The target is a polymerase nucleotidyl transferase domain-containing protein from the Terrabacteria group.

Target sequence: MIKGSIMKLKQLLFKKRKEILRIAAKHGAYNIRIFGSVARGEDNENSDIDFLIDYDLSKTSSWFPMGLIVELETLLKHKVDIATDDSLHEFIRDKILEEAIKL

Starting minibinder sequence: MSEGELEELFGKRFIKALKELKEGEEAYEIFKKRVSELDEKEREDMGYFVGRVEERPELIEKQRRWISRIPDEEKRESRMVLLKLVEKVVKKLQ

Predicted starting complex, target first:
């Protein structure tokens, strides 16, 4: 049975899309995608929100991505995880890229 | 930077543990000096890191990778000193 929380989190992210993208750009991140349970429609109220991003190193702080994580968690009221293409393990990379949904 | 400002950014527990490292006053003075060289945004982001790292120690290695990508050697070394001090404090608090 698929309902409710799947549509709520994915719907929440697209409802707040403009603000998510603004926050990401402020921290040097772009090409913001979601993956994991939210992207697969398997999320529940306790699910982390997994973002896959690209970044511009000249615009990131030395402590990236902590500021981005904190602002997104404040906005979304869920735990946020940030991955980059180069941080993905080889064995799961293709699966994540296939399921990713661009905001 | 005053001790009060450092405590506001990093927490009293962290600052106390930093002072209680084997390196003692030298570690604290190095930390204070290096943090004072950061701009306001970078200090805030570092505070966020320190606030999370005790619960999530795996963040230390992620952060080491990020800092290692800094092109400017002097800036990279300065941030590595800070990260090493944070790592030592976290181990002490565990």
């Amino acid at each position: 049975m698929i309902k409710g929380s799947i549509m709520k989190l994915k719907q929440l992210l697209f409802k707040k899309r403009k603000e998510i993208l603004r926050i990401a750009a402020k921290h040097g991140a772009y090409n913001i995608r979601i993956f994991g349970s939210v992207a697969r429609g398997e999320d529940n109220e306790n699910s982390d929100i997994d973002f896959l991003i690209d970044y511009d190193l000249s615009k990131t702080s030395s402590w990236f991505p902590m500021g981005l994580i904190v602002e997104l968690e404040t906005l979304l009221k869920h735990k946020v995880d940030i991955a980059t293409d180069d941080s993905l393990h080889e064995f799961i990379r293709d699966k994540i890229l296939e399921e990713a949904i661009k905001l | 930077m005053s001790e009060g400002e450092l405590e506001e950014l990093f927490g009293k527990r962290f600052i106390k543990a930093l002072k209680e490292l084997k390196e003692g006053e030298e570690a604290y003075e190095i930390f204070k000096k290096r943090v004072s060289e950061l701009d306001e945004k970078e200090r805030e982001d570092m505070g966020y890191f320190v606030g999370r790292v005790e619960e999530r120690p795996e963040l230390i290695e992620k952060q080491r990778r990020w800092i290692s990508r800094i092109p400017d050697e002097e800036k990279r070394e300065s941030r590595m000193v800070l990260l090493k001090l944070v790592e030592k404090v976290v181990k002490k608090l565990q």

All structures and binding effects here come from computation, not from measurement.

The first candidate carries Leu83Trp, in helix 6 of the binder, and it scores below the starting design. Leucine only grazes the target's Trp63, while the larger tryptophan rests against it. Elsewhere, binder Tyr48 loses contact with target Gly67, and binder Arg56 loses its salt bridge to target Asp81. The added bulk may disturb more than it contributes, and the starting design remains the baseline.

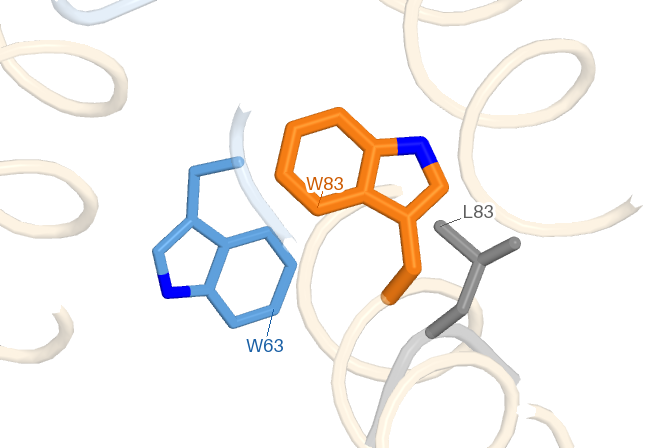
Leu83Trp beside target Trp63, with the old side chain in gray, the new one in orange and the target in blue. Each close-up shows one of several predicted models, with close polar atoms joined by dashes; a bond that most other predictions lack is treated as absent in the text.

Met46Lys, in helix 4, is computed to be unfavorable. Both side chains lie against target Trp63, so the contact survives but its chemistry changes. Methionine offers the aromatic ring a nonpolar partner, whereas lysine brings a charge that is probably costly to shield from water. Methionine stays.

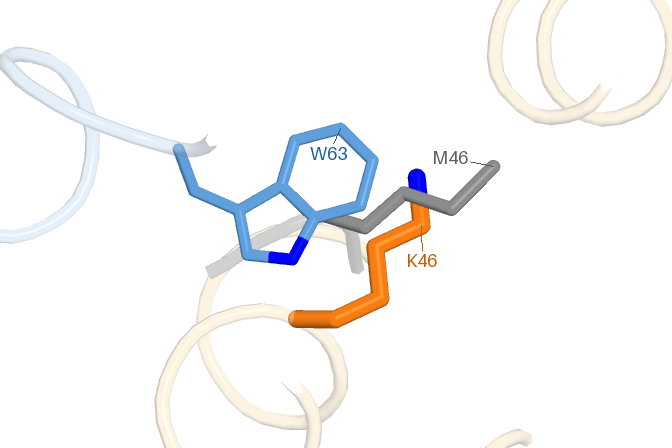
Met46Lys next to target Trp63.

With Glu42Asp, also in helix 4, predicted affinity increases. Glutamate hydrogen-bonds to Ser62, in a target loop. Aspartate keeps that bond and adds one to the same serine's backbone. Being a carbon shorter, it seems to hold the same charge at a better distance from the loop. This candidate becomes the baseline.

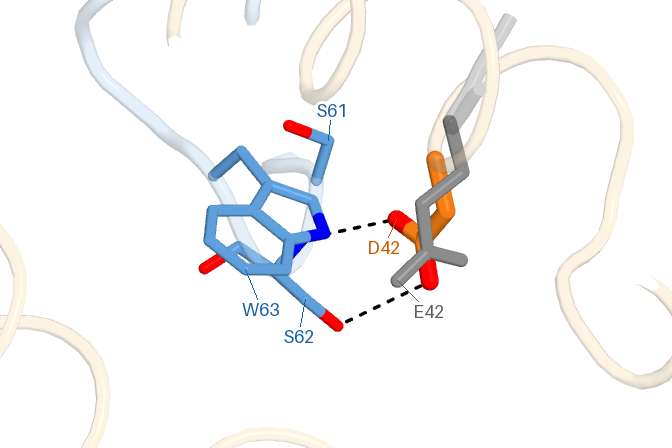
Glu42Asp with target Ser61, Ser62 and Trp63.

Further along helix 4, Tyr48Leu scores above the new baseline. Tyrosine touches Gly67 and Val70 on a target helix, and leucine reaches Glu71 as well. A branched aliphatic side chain may fit this surface better than a flat ring. Other contacts shift too, with binder Arg52 meeting target Val70 and binder Lys41 bonding to the backbone of target Lys26. Leu48 is carried forward alongside Asp42.

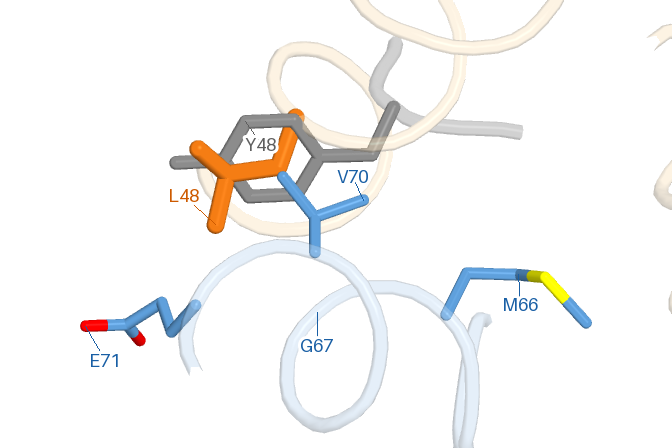
Tyr48Leu against target Met66, Gly67, Val70 and Glu71.

Leu48Phe puts a ring back at that position, and predicted affinity decreases. Like tyrosine, phenylalanine contacts target Gly67 and Val70 but misses Glu71. Since both aromatic residues trail leucine, the likely problem is the shape of the ring more than tyrosine's hydroxyl. The baseline keeps leucine.

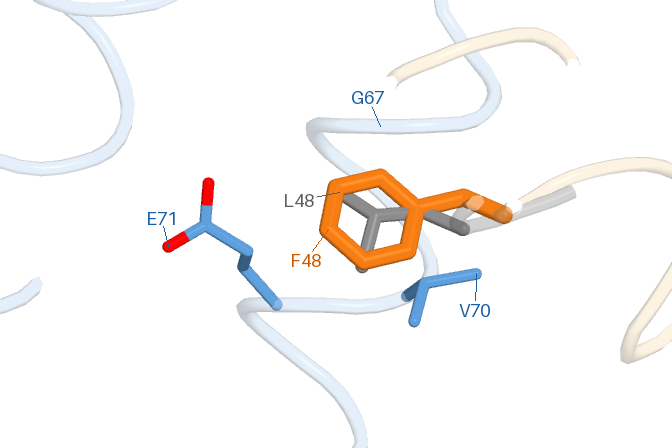
Leu48Phe with target Gly67, Val70 and Glu71.

In helix 5, Lys62Arg is computed to be unfavorable. Lysine lies along target Met66 and Ile69 and hydrogen-bonds to the backbone of target Ile82. Arginine trades these contacts for a salt bridge to target Asp81, while binder Arg56 loses its own bridge to that residue. The swap preserves charge, but apparently gives up a useful fit to compete for a partner already taken.

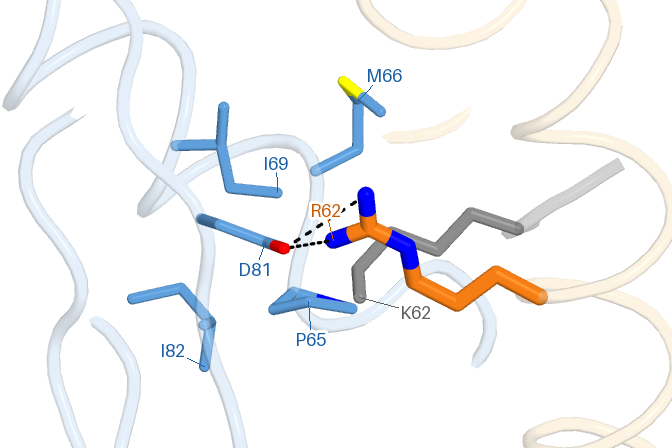
Lys62Arg among target Met66, Ile69, Asp81 and Ile82.

Predicted affinity for Glu44Val, in helix 4, is lower than the baseline's. Glutamate forms a salt bridge with target Lys26, and valine makes no lasting contact with the target. The missing bridge need not be the cause, however. Valine branches close to the backbone and is less suited to a helix, so it may unsettle this part of the binder.

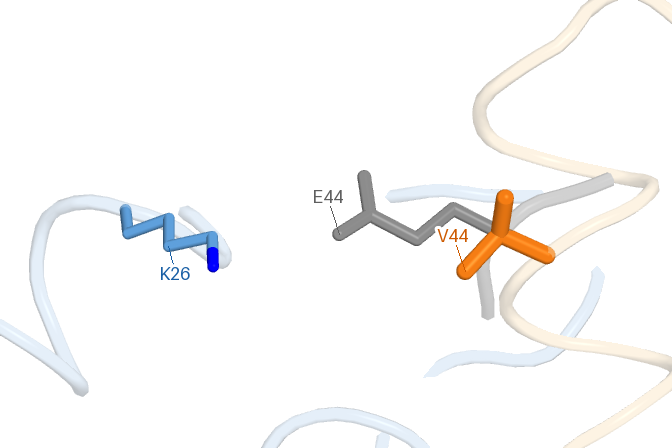
Glu44Val near target Lys26.

One residue along, Asp45Ile scores far below the baseline. Aspartate sits against target Ser61 and hydrogen-bonds to it. Isoleucine cannot make that bond and leans on target Trp63 instead, while binder Lys41 and Asp42 lose some contact with the same loop. This spot appears to need a polar partner for the serine more than extra hydrophobic surface.

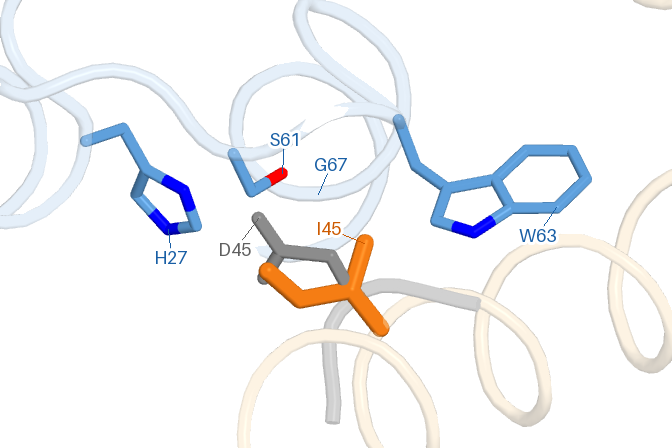
Asp45Ile with target His27, Ser61, Trp63 and Gly67.

With Glu44Pro, predicted affinity decreases sharply. Proline, like valine, gives up the salt bridge to target Lys26 and finds no stable replacement. The larger penalty probably comes from the backbone: proline lacks the amide hydrogen used in helical hydrogen bonds, and could distort helix 4 between the binder's Asp42 and Asp45.

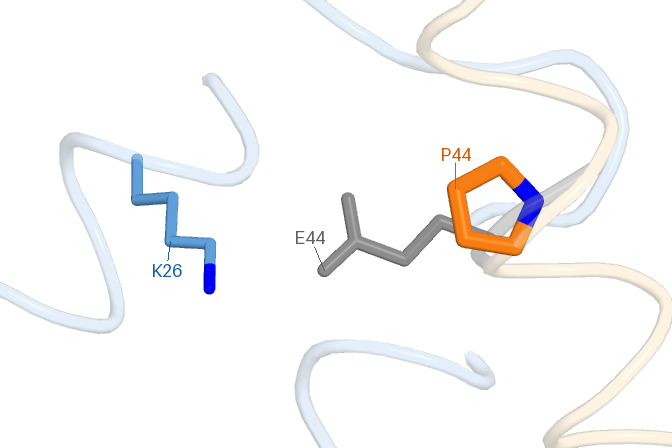
Glu44Pro near target Lys26.

The candidate with Lys62Met scores below the baseline. Methionine keeps contact with target Ile69 and touches target Pro65 in place of Met66, but cannot donate lysine's hydrogen bond to the Ile82 backbone. Together with the arginine result, this suggests that the site suits lysine's combination of a slim hydrocarbon stem and a compact polar tip.

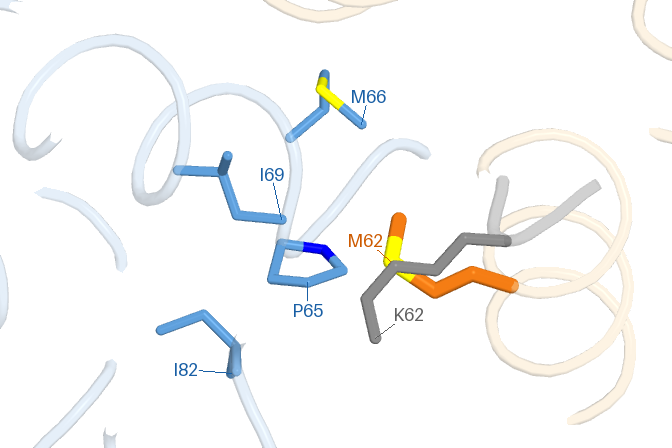
Lys62Met among target Pro65, Met66, Ile69 and Ile82.

Arg79Tyr, in helix 6, is computed to be strongly unfavorable. Arginine hydrogen-bonds to target Ser62 and lies against both that serine and Trp63. Tyrosine still touches the serine, but loses the bond and the tryptophan contact. Its rigid ring probably cannot follow the path that the long, flexible arginine takes along the loop.

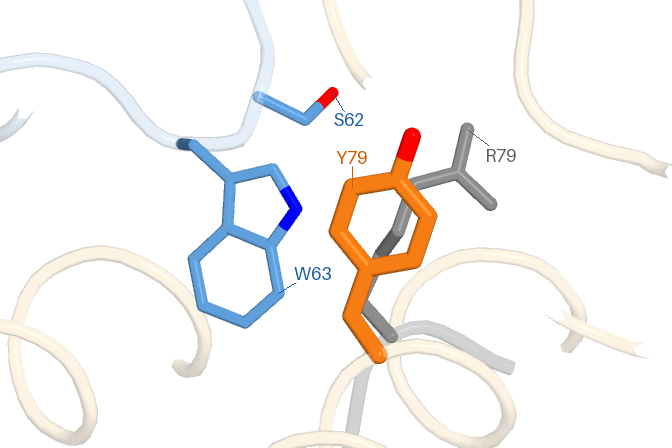
Arg79Tyr beside target Ser62 and Trp63.

Back in helix 4, Lys41Tyr gives a lower predicted affinity. Tyrosine retains lysine's hydrogen bonds to the target backbone at Lys26 and Lys59, stays against Ser61 and adds contact with Thr60. These local contacts do not explain the decline, although binder Lys62 does lose its bond to the backbone of target Ile82.

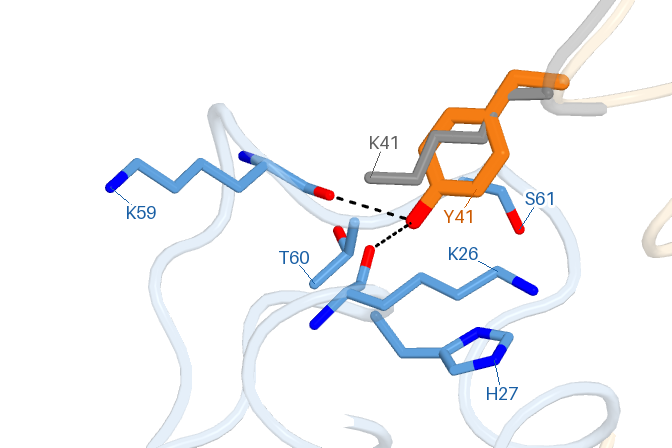
Lys41Tyr with target Lys26, Lys59, Thr60 and Ser61.

Trp66Tyr, in helix 5, scores far below the baseline. Tryptophan spans target Tyr55, Phe64 and Pro65, and hydrogen-bonds to the Phe64 backbone. Tyrosine retains only a nonpolar contact with Phe64. An aromatic ring alone is apparently not enough, and the smaller ring with its protruding hydroxyl may be a poor match for this broad patch.

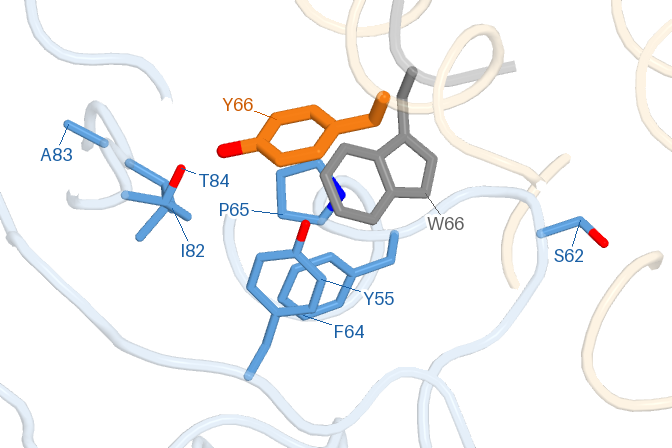
Trp66Tyr among target Tyr55, Phe64, Pro65 and Thr84.

Glu44Arg reverses a charge in helix 4, and predicted affinity is essentially unchanged. The salt bridge to target Lys26 disappears, and arginine merely brushes Lys26 and His27. The bridge therefore seems dispensable. Arginine and glutamate are both comfortable in a helix, which supports the idea that valine and proline suffer through their effect on the backbone. The baseline keeps Glu44.

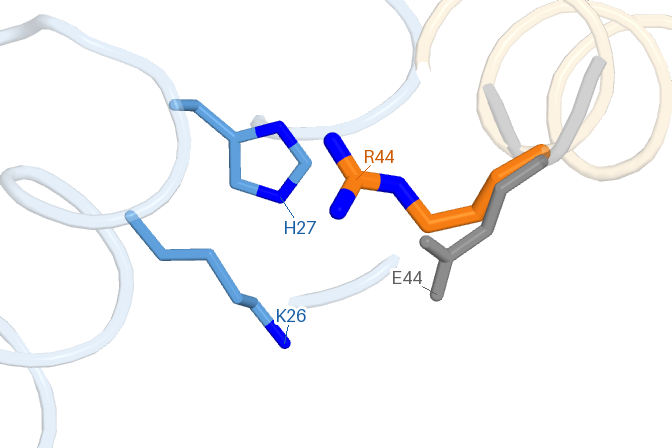
Glu44Arg near target Lys26 and His27.

For Ile67Tyr, in helix 5, predicted affinity is much lower. Isoleucine rests on target Trp63. Tyrosine does too, and also touches target Ser62 and bonds to its backbone. But binder Asp42 loses contact with target Trp63, and binder Lys62 lets go of target Met66 and Ile82. The larger ring may crowd the loop and push its neighbors out of place.

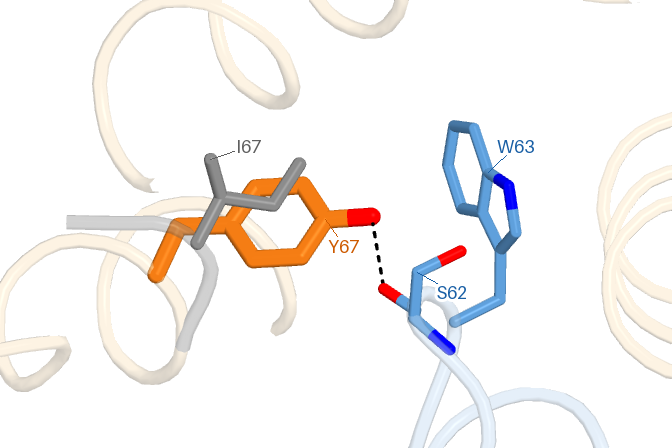
Ile67Tyr beside target Ser62 and Trp63.

Leu48Val is computed to be unfavorable. Where leucine covers target Gly67, Val70 and Glu71, the shorter valine touches Met66 and Val70. Binder Arg52 and Arg56 lose contacts as well. Aliphatic character alone does not seem sufficient, and leucine may offer the reach that valine lacks without the bulk of a ring.

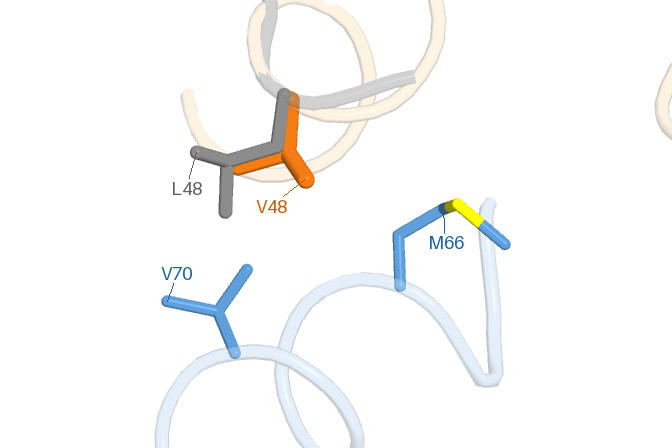
Leu48Val with target Met66 and Val70, the old binder superimposed on the new pose.

Glu58Pro, early in helix 5, scores far below the baseline. Glutamate's salt bridge to target Lys79 is lost, and proline has no persistent target contact. Nearby, binder Arg56 loses its bridge to target Asp81. Either the missing charge or proline's constraint on the backbone could be responsible, and this candidate cannot separate the two.

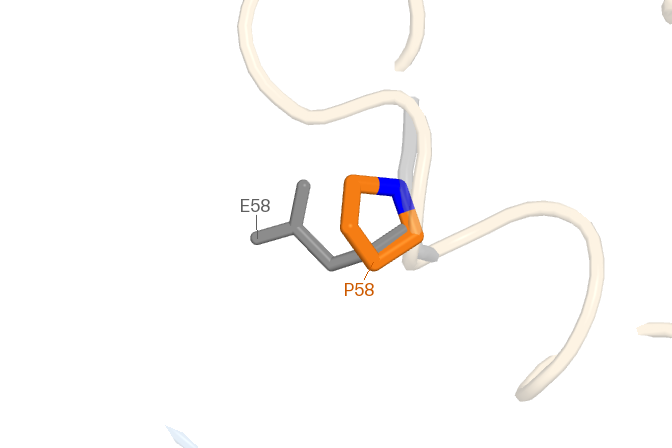
Glu58Pro with the old binder superimposed on the new pose and no target residue close enough to draw.

With Trp66Met, predicted affinity decreases. The new methionine contacts target Tyr55 and Phe64, but lacks tryptophan's contact with Pro65 and its bond to the Phe64 backbone. The penalty is smaller than for tyrosine, perhaps because a flexible nonpolar chain can still reach Tyr55. Tryptophan covers the patch most fully and stays.

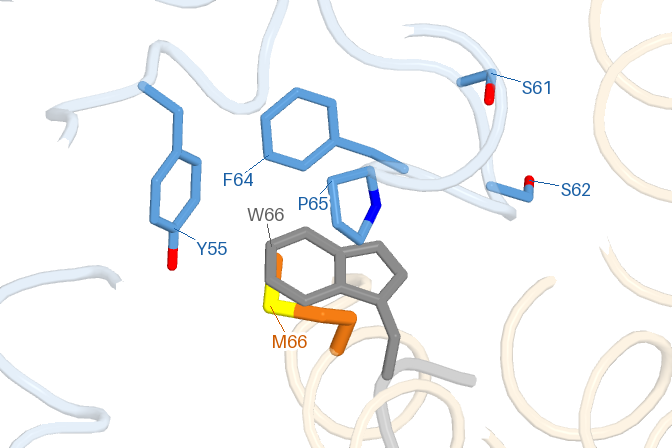
Trp66Met among target Tyr55, Phe64 and Pro65.

Leu38Gln, in the loop before helix 4, is computed to be favorable. Leucine hardly reaches target Trp63, whereas glutamine hydrogen-bonds to it. Tryptophan is largely nonpolar, but its ring carries an NH group, so an amide can be a suitable partner. The new bond appears to outweigh the loss of binder Asp42's contact with the same residue, and the mutation is kept.

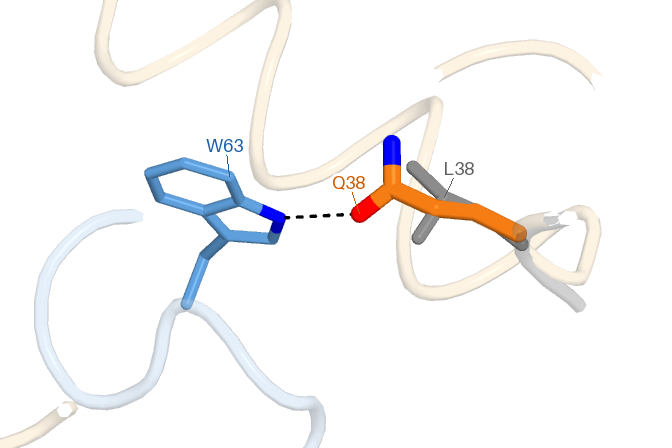
Leu38Gln beside target Trp63.

The best design overall combines Glu42Asp, Tyr48Leu and Leu38Gln. Its predicted affinity is far higher than the starting design's, and its interface is modelled with confidence.

Final sequence: MSEGELEELFGKRFIKALKELKEGEEAYEIFKKRVSEQDEKDREDMGLFVGRVEERPELIEKQRRWISRIPDEEKRESRMVLLKLVEKVVKKLQ

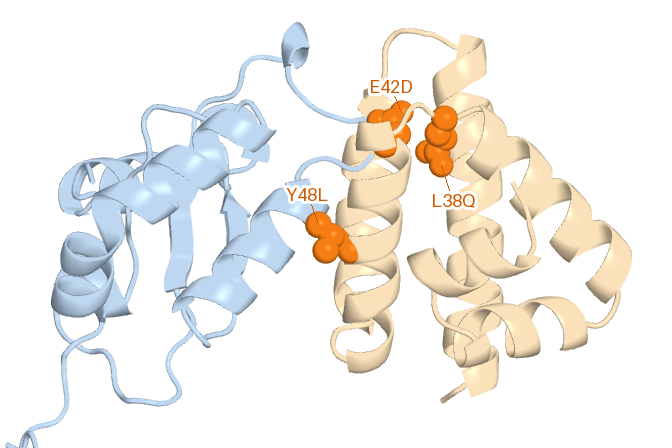
The whole final complex, with the target in pale blue, the binder in pale orange and the side chains from Leu38Gln, Glu42Asp and Tyr48Leu as orange spheres.

The predictions favor a binder that meets the target loop from Ser61 to Phe64 with both polar and nonpolar groups. The serines call for hydrogen-bonding partners: short aspartates at binder positions 42 and 45, and a long arginine at 79. Target Trp63 is surrounded by the binder's hydrophobic Met46, Phe49, Ile67 and Leu82, with Gln38 adding a hydrogen bond.

Around that center, shape matters. Binder position 66 does best with a broad tryptophan over target Tyr55, Phe64 and Pro65. Position 48 favors leucine against target Gly67 and Val70, and position 62 favors lysine alongside target Met66. The binder's Arg52, Arg56 and Arg69 pair with acidic target residues, though no candidate tests them directly, and its Glu58 pairs with target Lys79. Position 44 accepts a long, helix-friendly residue of either charge.

The predictions argue against proline at binder positions 44 and 58, valine at 44 and 48, lysine at 46, and a hydrophobic replacement for Asp45. They also disfavor the aromatic residues tried at 41, 48, 67, 79 and 83, even where a ring adds contacts of its own. Against this target, a side chain that fits beside its neighbors tends to score above one that is simply larger.